The starting design is a 119-residue nanobody for which the model finds no settled position on its target, the nuclear-export cofactor Arc1-like N-terminal domain-containing protein from Pentatominae. All structures and outcomes here come from computational prediction, and nothing is measured in the laboratory. Residues are numbered sequentially along each chain, not by an antibody scheme.

Target sequence, possibly a single domain: MGSIRLRETDEDIADLLSMQWMEYAHIYLINITPPYRSLILTELNEALSFQSYFGGNQITAADKAVFRALRHIMEQLTFQEKEKYLHLSRWCNTMQNELENSRMIQFSRSLLY

Starting nanobody: QVKLEESGGGLVQAGRSLRLSCAASEHNPEIAAMGWFRQAPGKERESVAVIQFLSGITSYADSVKGRFTISRDNAKKTLYLQMNSLKPEDTAVYYCAAKYIGESEYGSWGQGTQVTVSS

A model of the two together, with the target as the first chain:
């Protein structure tokens, strides 16, 4: 009964996306340097314009890895910079609430809608 | 600011494929990402696909995942959108755009190319 399905196609895509973002965090976020900071934040923000989380529809290990590597940088941004990275800022606020139940990173009310 | 010109649009039967191209006038080291956007009549323009220049990571709208592929050829300064399994719902003007480092909005836009998918 039944054909062998390549159920792996959707799971393989999700696994690859997770691996990409975990690798991104390892390569680019661990030792972020000033010349690349704006580019990295621009890339992260753009990715989140397409989906709520780096892992897709829900929080995954990729989101946790990116958050742990990025939170220090987000704490340093001005409110104007956070407005520039709208999707990243909303995601970051969600992550700190879900993982730490904290508001250590300050966001403007316009970003929290 | 880079000049962008789309080509490859046209009328195509549902289920078929098209490949869009976006030629850039120059190399620009300040480009952080490039993408394809589309606007159907009476609708808001929406993101279709983006490729990030540093990491090479691609992102797709849910409606096109698995059917469309974004890629680029730096030597030719060209961005591509391979559109497979086209549906009438894909009918729109397709725009190429570039986002510069540190900017919140896409700063350079092409004039657009019409894609019409008949059933």
């Amino acid at each position: 009964m039944g054909s062998i399905r390549l159920r792996e196609t959707d799971e393989d895509i999700a696994d690859l996306l997770s691996m990409q973002w975990m690798e991104y965090a390892h390569i680019y976020l661990i030792n972020i340097t000033p010349p690349y900071r704006s580019l990295i934040l621009t890339e992260l923000n753009e990715a989140l314009s397409f989906q709520s989380y780096f892992g897709g529809n829900q929080i995954t290990a990729a989101d946790k890895a990116v958050f742990r590597a990025l939170r220090h940088i987000m704490e340093q941004l001005t409110f104007q910079e956070k407005e520039k990275y709208l999707h990243l800022s909303r995601w970051c606020n969600t992550m700190q609430n879900e993982l730490e139940n904290s508001r250590m990173i300050q966001f403007s009310r316009s970003l929290l809608y | 600011q880079v000049k962008l010109e789309e080509s490859g649009g046209g009328l195509v039967q549902a289920g078929r494929s098209l490949r869009l191209s976006c030629a850039a006038s120059e190399h620009n080291p300040e480009i952080a990402a490039m993408g394809w956007f589309r606007q159907a009549p009476g609708k808001e323009r929406e993101s279709v696909a983006v490729i990030q220049f540093l990491s090479g990571i691609t992102s797709y709208a849910d409606s096109v995942k698995g059917r469309f592929t974004i890629s680029r050829d730096n030597a030719k300064k060209t961005l591509y959108l391979q559109m497979n399994s086209l549906k009438p719902e894909d009918t729109a003007v397709y725009y190429c755009a570039a986002k510069y480092i540190g900017e919140s909005e896409y700063g350079s836009w092409g004039q657009g190319t019409q894609v019409t998918v008949s059933s």

Round 1 introduces Gln52→Ile/Ser59→Thr in the binder's CDR2, and the modelled interface improves. The nanobody now takes up a defined position, with Ile52 against target Trp21, Tyr24 and Glu43, and Thr59 against target Phe50. A hydrophobic side chain plausibly suits the aromatic rings of Trp21 and Tyr24 better than a polar amide, although the two substitutions are not tested apart. Both are carried forward.

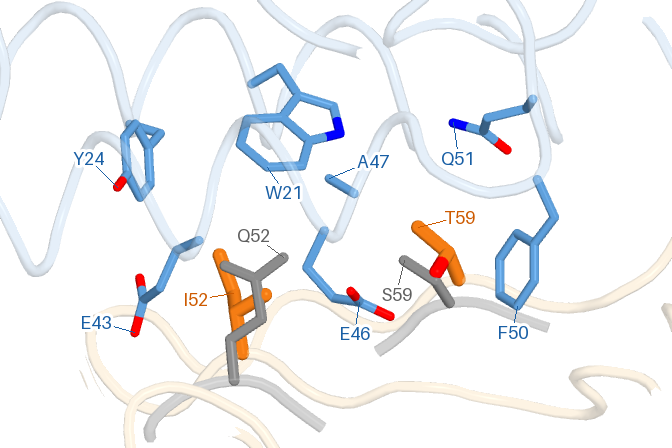
Gln52→Ile/Ser59→Thr, with old side chains in gray, new ones in orange and target residues, including Trp21, Tyr24, Glu43 and Phe50, in blue. In every panel, a dashed line is a polar contact in that particular model; the description keeps to bonds found in a majority of the models.

In round 2, Phe53→Lys in CDR2 makes the design much more likely to bind, by the model. Position 53 keeps its backbone hydrogen bond to target Glu43, the lysine now lies against target Leu39, and neighbouring binder Leu54 gains contact with Glu43. Removing the aromatic ring may let the loop settle more closely onto this helix. Lys53 is kept.

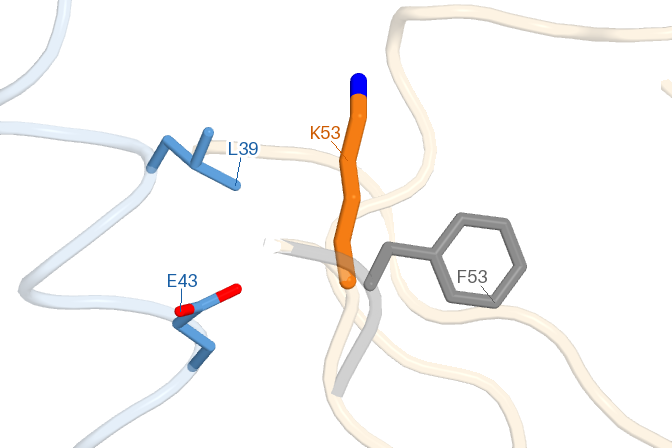
Phe53→Lys beside target Leu39 and Glu43.

Round 3 tests Lys99→Ser/Gly102→Asp in CDR3, and the modelled interface deteriorates sharply. Ser99 hydrogen-bonds to target Glu46 but lacks the lysine's salt bridge to it and its contact with target Thr42. Binder Val50 also loses touch with Glu46. Asp102 trades a backbone hydrogen bond to target Lys84 for a salt bridge and adds hydrogen bonds to target Ser38 and Tyr85. The lost charge pairing at Glu46 may outweigh these gains, but either substitution could be responsible, and neither is retained.

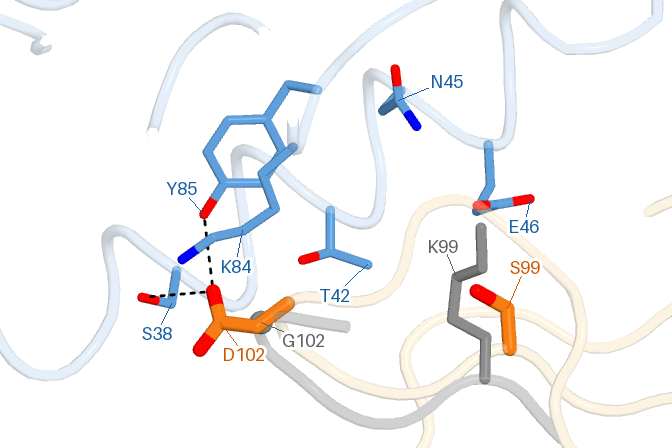
Lys99→Ser/Gly102→Asp with target Ser38, Thr42, Glu46, Lys84 and Tyr85.

With Val50→Ser in CDR2, round 4 yields a design that the model finds more likely to bind. Like valine, serine rests against target Glu46 and Phe50, but it also hydrogen-bonds to Glu46. Binder Lys99 packs less closely on that glutamate while keeping its salt bridge. A hydroxyl is probably a better neighbour for the carboxylate than a methyl group. Ser50 joins Ile52, Lys53 and Thr59 in the best design so far.

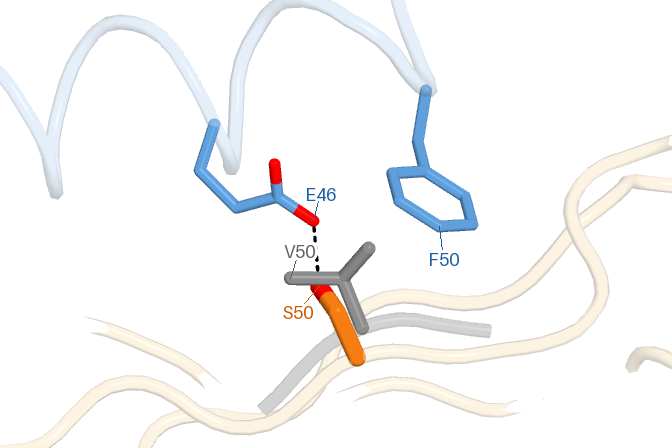
Val50→Ser next to target Glu46 and Phe50.

Round 5 combines Leu54→Ile/Gly102→Glu, in CDR2 and CDR3, and predicted binding becomes far less likely. Leu54 touches target Tyr24, Tyr28, Leu39 and Glu43, with backbone hydrogen bonds to Tyr28 and Glu43. Ile54 loses the Tyr24 contact and the bond to Tyr28. Glu102 gains a hydrogen bond to target Ser38 and a salt bridge to target Lys84, but gives up the backbone bond to Lys84. Disturbed backbone bonding in either loop could account for the result, and the pair is dropped.

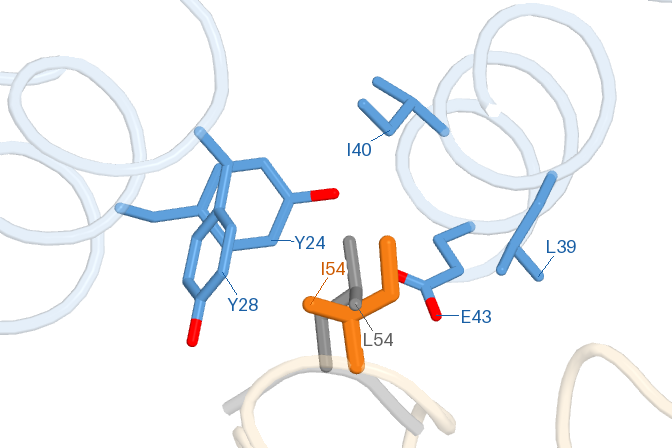
Leu54→Ile among target Tyr24, Tyr28, Leu39 and Glu43.

Ser55→Asp/Ser104→Thr follows in round 6, and the modelled interface deteriorates greatly. Beforehand, Ser55 in CDR2 only grazes target Tyr24 and Tyr28, while Ser104 in CDR3 leans on target Lys84. The variant cannot be placed reliably, so its contacts are unknown. An aspartate might be repelled by nearby target Glu43, but the threonine could also contribute. Both serines stay.

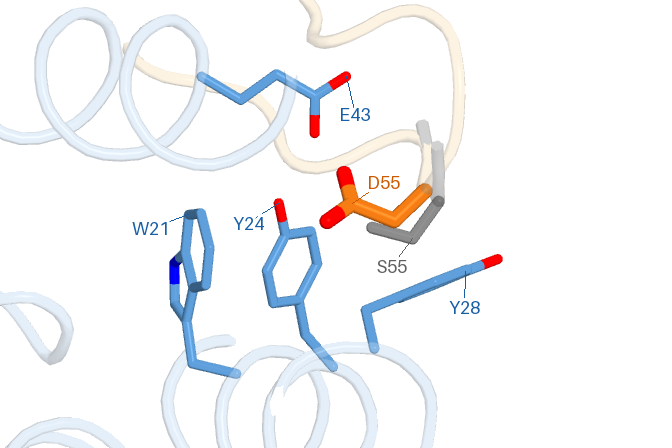
Ser55→Asp, overlaid on the earlier design's pose, near target Trp21, Tyr24, Tyr28 and Glu43.

In round 7, Lys53→His/Leu54→Phe leaves the nanobody much less likely to bind, by the model. Lys53 and Leu54 both touch target Leu39 and hold target Glu43 through their backbone, whereas the variant has no dependable binding position. Adjacent rings may be too bulky for a stretch of loop that approaches the target so closely. The substitutions, whose separate effects are unknown, are discarded.

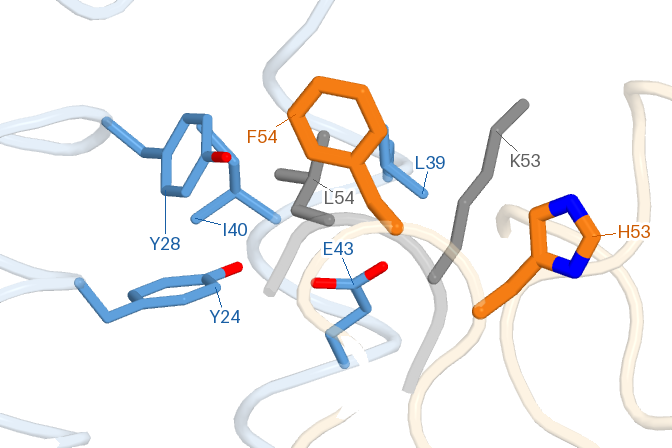
Lys53→His/Leu54→Phe with target Tyr24, Tyr28, Leu39 and Glu43.

Round 8 makes Ile52→Arg/Gly102→Ile, with a large deterioration of the modelled interface. Ile52 normally sits against target Trp21, Tyr24 and Glu43, and the Gly102 backbone bonds to target Thr42 and Lys84. The model no longer settles on an arrangement for the complex. A long, charged residue at the aromatic patch and a branched one at a close backbone contact are both plausible causes, and neither is carried forward.

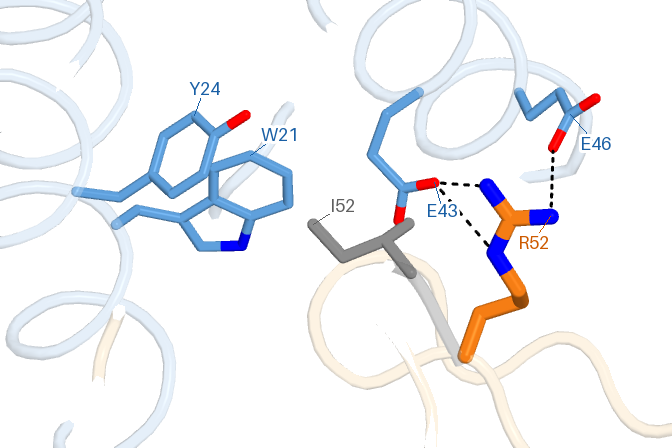
Ile52→Arg beside target Trp21, Tyr24, Glu43 and Glu46.

Ile57→Trp/Thr59→Val, both in CDR2, make binding far less likely in the prediction for round 9. In the best design so far, Ile57 lies on target Gln20, Trp21 and Tyr24, and Thr59 on target Phe50 and Gln51. No trustworthy placement emerges for the variant, which is set aside. Tryptophan may overfill the space at 57, while valine removes a hydroxyl near the polar Gln51.

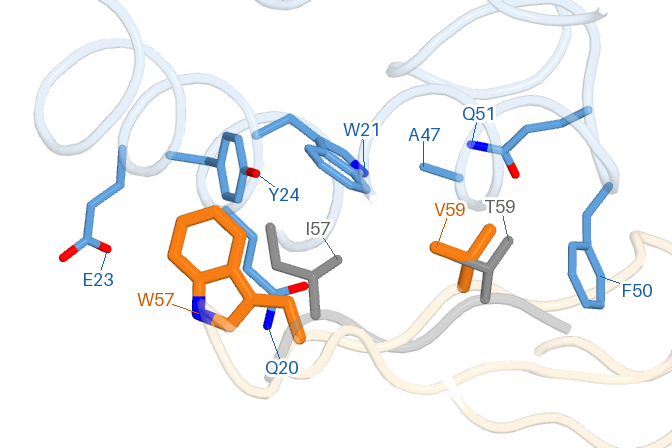
Ile57→Trp/Thr59→Val with target Gln20, Trp21, Tyr24, Phe50 and Gln51.

Round 10 tests Ile31→Thr in CDR1, and the modelled interface is essentially unchanged. Isoleucine has no consistent contact with the target, and threonine only brushes target Leu39. The position seems too peripheral for this change in polarity to matter, and Ile31 remains.

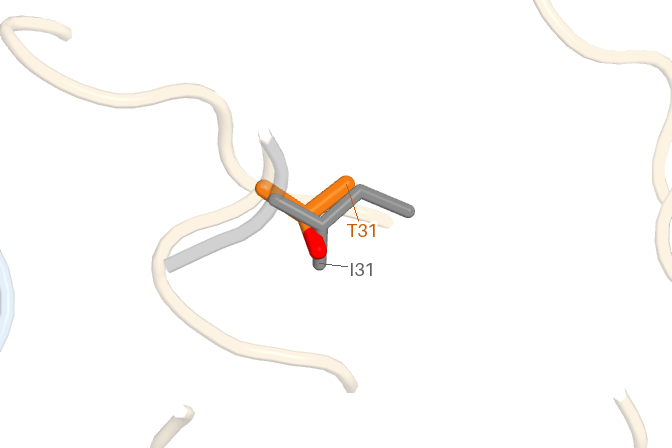
Ile31→Thr, with no target residue close enough to be drawn.

After Gly102→Ala/Ser104→Ala in round 11, the design is about as likely to bind as before, by the model. Ala102 preserves the backbone hydrogen bonds to target Thr42 and Lys84, and Ala104 still rests on Lys84. Neither glycine's flexibility nor the serine hydroxyl appears essential when the replacements are small. With no gain, the pair is not adopted.

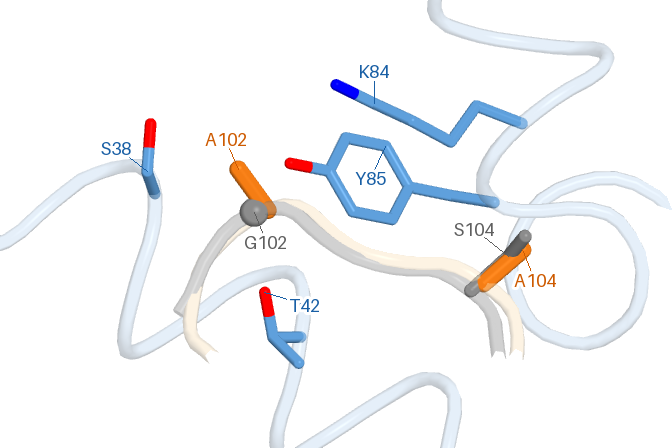
Gly102→Ala/Ser104→Ala near target Ser38, Thr42, Lys84 and Tyr85.

Round 12 introduces Ser50→Phe in the binder, and the modelled interface deteriorates severely. The ring contacts target Glu46, Ala47 and Phe50, but the hydrogen bond to Glu46 disappears, as does the contact between binder Ala33 and that glutamate. Added nonpolar surface apparently cannot replace a polar partner for the carboxylate, so serine is retained.

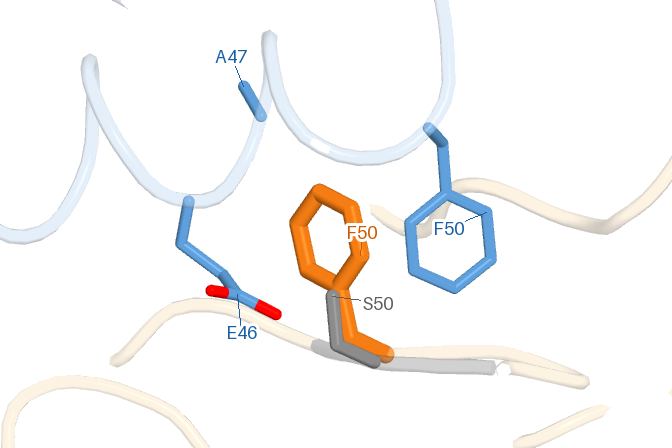
Binder Ser50→Phe with target Glu46, Ala47 and Phe50.

In round 13, Ser50→Ala makes the design much less likely to bind, according to the model. Alanine still touches target Glu46 and Phe50 but cannot form the hydrogen bond, and binder Thr59 shifts from target Gln51 to Ala47. Alanine, valine and phenylalanine span a wide range of sizes and all fare worse than serine, which points to the hydroxyl as the useful feature. Ser50 stays.

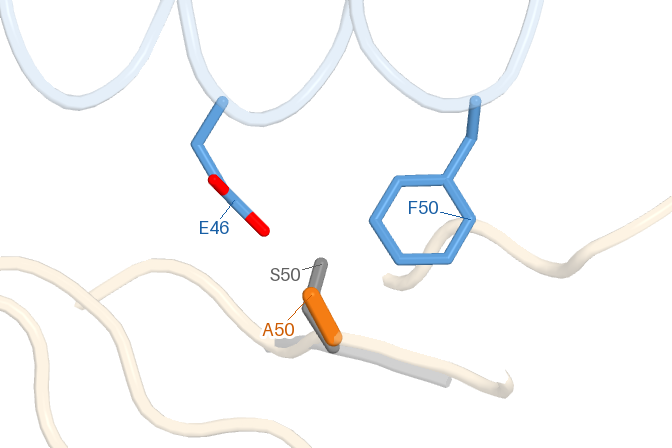
Ser50→Ala next to target Glu46 and Phe50.

Round 14 applies Leu54→Ile alone, and the modelled interface deteriorates markedly. Isoleucine reaches the same target residues as leucine, namely Tyr24, Tyr28, Leu39 and Glu43, yet the backbone hydrogen bond to Tyr28 is again missing. Branching close to the main chain may shift the loop enough to break it. This substitution is rejected, and it could by itself explain round 5, leaving the effect of Glu102 unresolved.

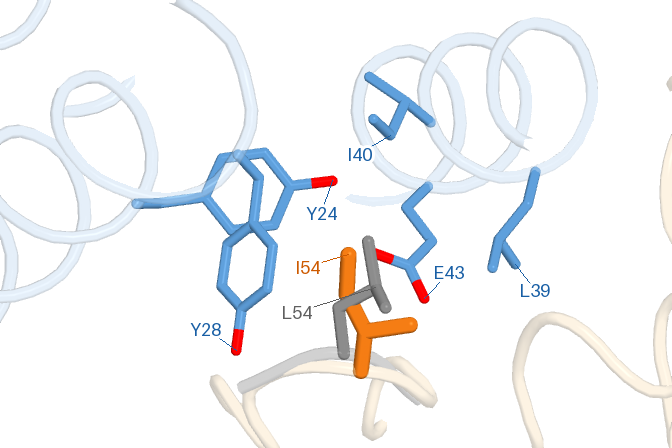
Leu54→Ile with target Tyr24, Tyr28, Leu39, Ile40 and Glu43.

Leu54→His, in round 15, gives a nanobody that the model considers far less likely to bind. Histidine adds a hydrogen bond to target Glu43 but loses the contact with target Tyr24 and the backbone bond to target Tyr28. Binder Thr59 also moves from target Gln51 to Ala47. Because isoleucine and histidine both forfeit the Tyr28 bond, leucine's shape probably helps to position the backbone. Leu54 is kept.

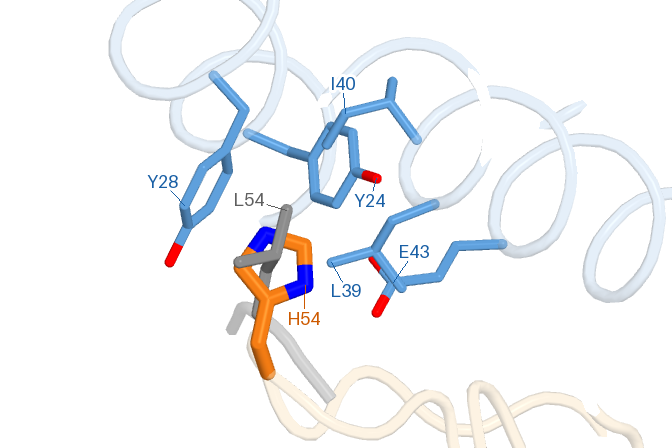
Leu54→His among target Tyr24, Tyr28, Leu39 and Glu43.

Round 16 places Ile101→Phe/Glu103→Tyr in CDR3, and the modelled interface deteriorates steeply. Ile101 ordinarily fits against target Ser38 and Leu39, while Glu103 makes only glancing contact with target Thr42. The variant has no well-defined position from which to read new contacts. One or both rings may crowd the loop against the helix, and neither is taken forward.

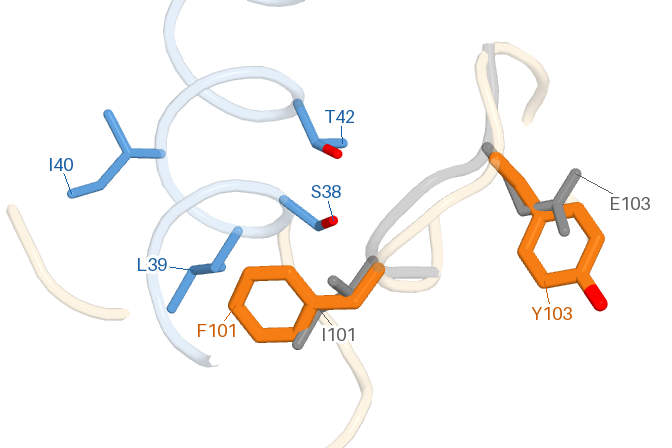
Ile101→Phe/Glu103→Tyr, overlaid on the earlier design's pose, near target Ser38, Leu39, Ile40 and Thr42.

In round 17, Lys53→Asn/Glu103→Ser leaves the predicted likelihood of binding about level. Asn53 keeps the backbone bond to target Glu43 without touching target Leu39, and Ser103 stays at the fringe of target Thr42. Binder Leu54 and Ser55 pick up contacts with target Ile40 and Tyr24, respectively. This suggests that the gain in round 2 owes more to removing phenylalanine than to lysine's charge. The best design so far is unchanged.

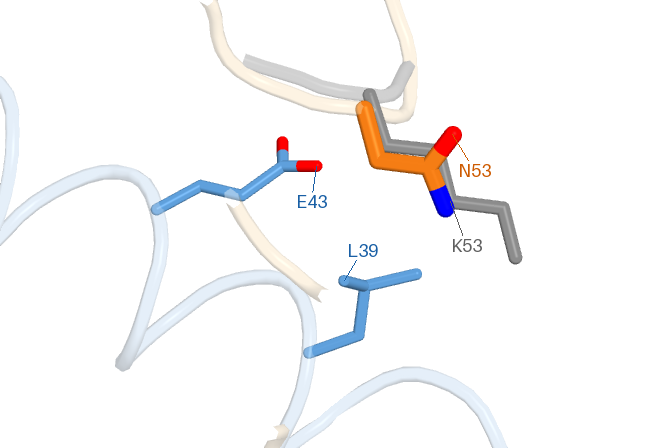
Lys53→Asn beside target Leu39 and Glu43.

Round 18 tests Ile52→Phe, and by the model the design is much less likely to bind. Where isoleucine nestles against target Trp21, Tyr24 and Glu43, phenylalanine leaves the nanobody without a reliable placement. Hydrophobicity alone therefore seems insufficient, and the site probably needs a compact side chain. Ile52 remains.

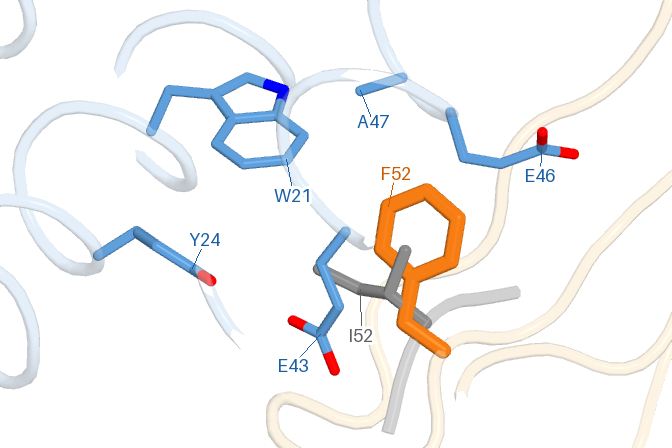
Ile52→Phe with target Trp21, Tyr24, Glu43, Glu46 and Ala47.

The best design overall is that of round 4, carrying Val50→Ser/Gln52→Ile/Phe53→Lys/Ser59→Thr. Its interface is modelled with confidence, and it is predicted to be far more likely to bind than the starting nanobody.

Final nanobody: QVKLEESGGGLVQAGRSLRLSCAASEHNPEIAAMGWFRQAPGKERESVASIIKLSGITTYADSVKGRFTISRDNAKKTLYLQMNSLKPEDTAVYYCAAKYIGESEYGSWGQGTQVTVSS

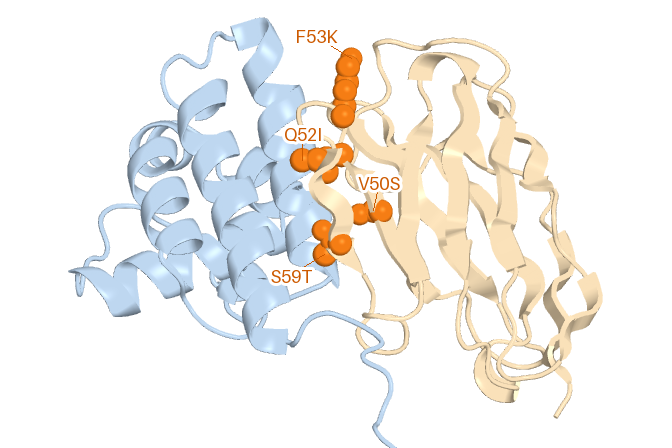
The whole final complex, with the target in pale blue, the binder in pale orange and the side chains that differ from the start as orange spheres.

On this target, the predictions favor a CDR2 that lays medium-sized aliphatic side chains, Ile52, Leu54 and Ile57, over the aromatic surface of target Trp21, Tyr24 and Tyr28. Shape matters, since phenylalanine at 52 and even isoleucine at 54 are strongly disfavored. The binder backbone at 53 and 54 should stay bonded to target Glu43, and at 54 to target Tyr28. A polar, non-aromatic residue such as lysine or asparagine suits position 53, while binder Thr59 and framework Ser47 and Lys65 cover target Phe50 and Gln51.

Around target Glu46, the predictions favor polar partners. The clearest case is a small hydroxyl side chain at binder position 50, accompanied by a salt bridge from Lys99 and a hydrogen bond from Tyr106. In CDR3, Ile101 covers target Ser38 and Leu39, and small residues at 102 and 104 maintain the contacts with target Thr42 and Lys84. Binder positions 31 and 103 appear to tolerate small polar replacements. The changes to avoid are aromatic rings at closely fitted positions and substitutions that sacrifice an existing hydrogen bond, even when they add other contacts. Larger residues at 102, aspartate at 55 and serine at 99 also warrant caution, although each is seen only alongside a second substitution.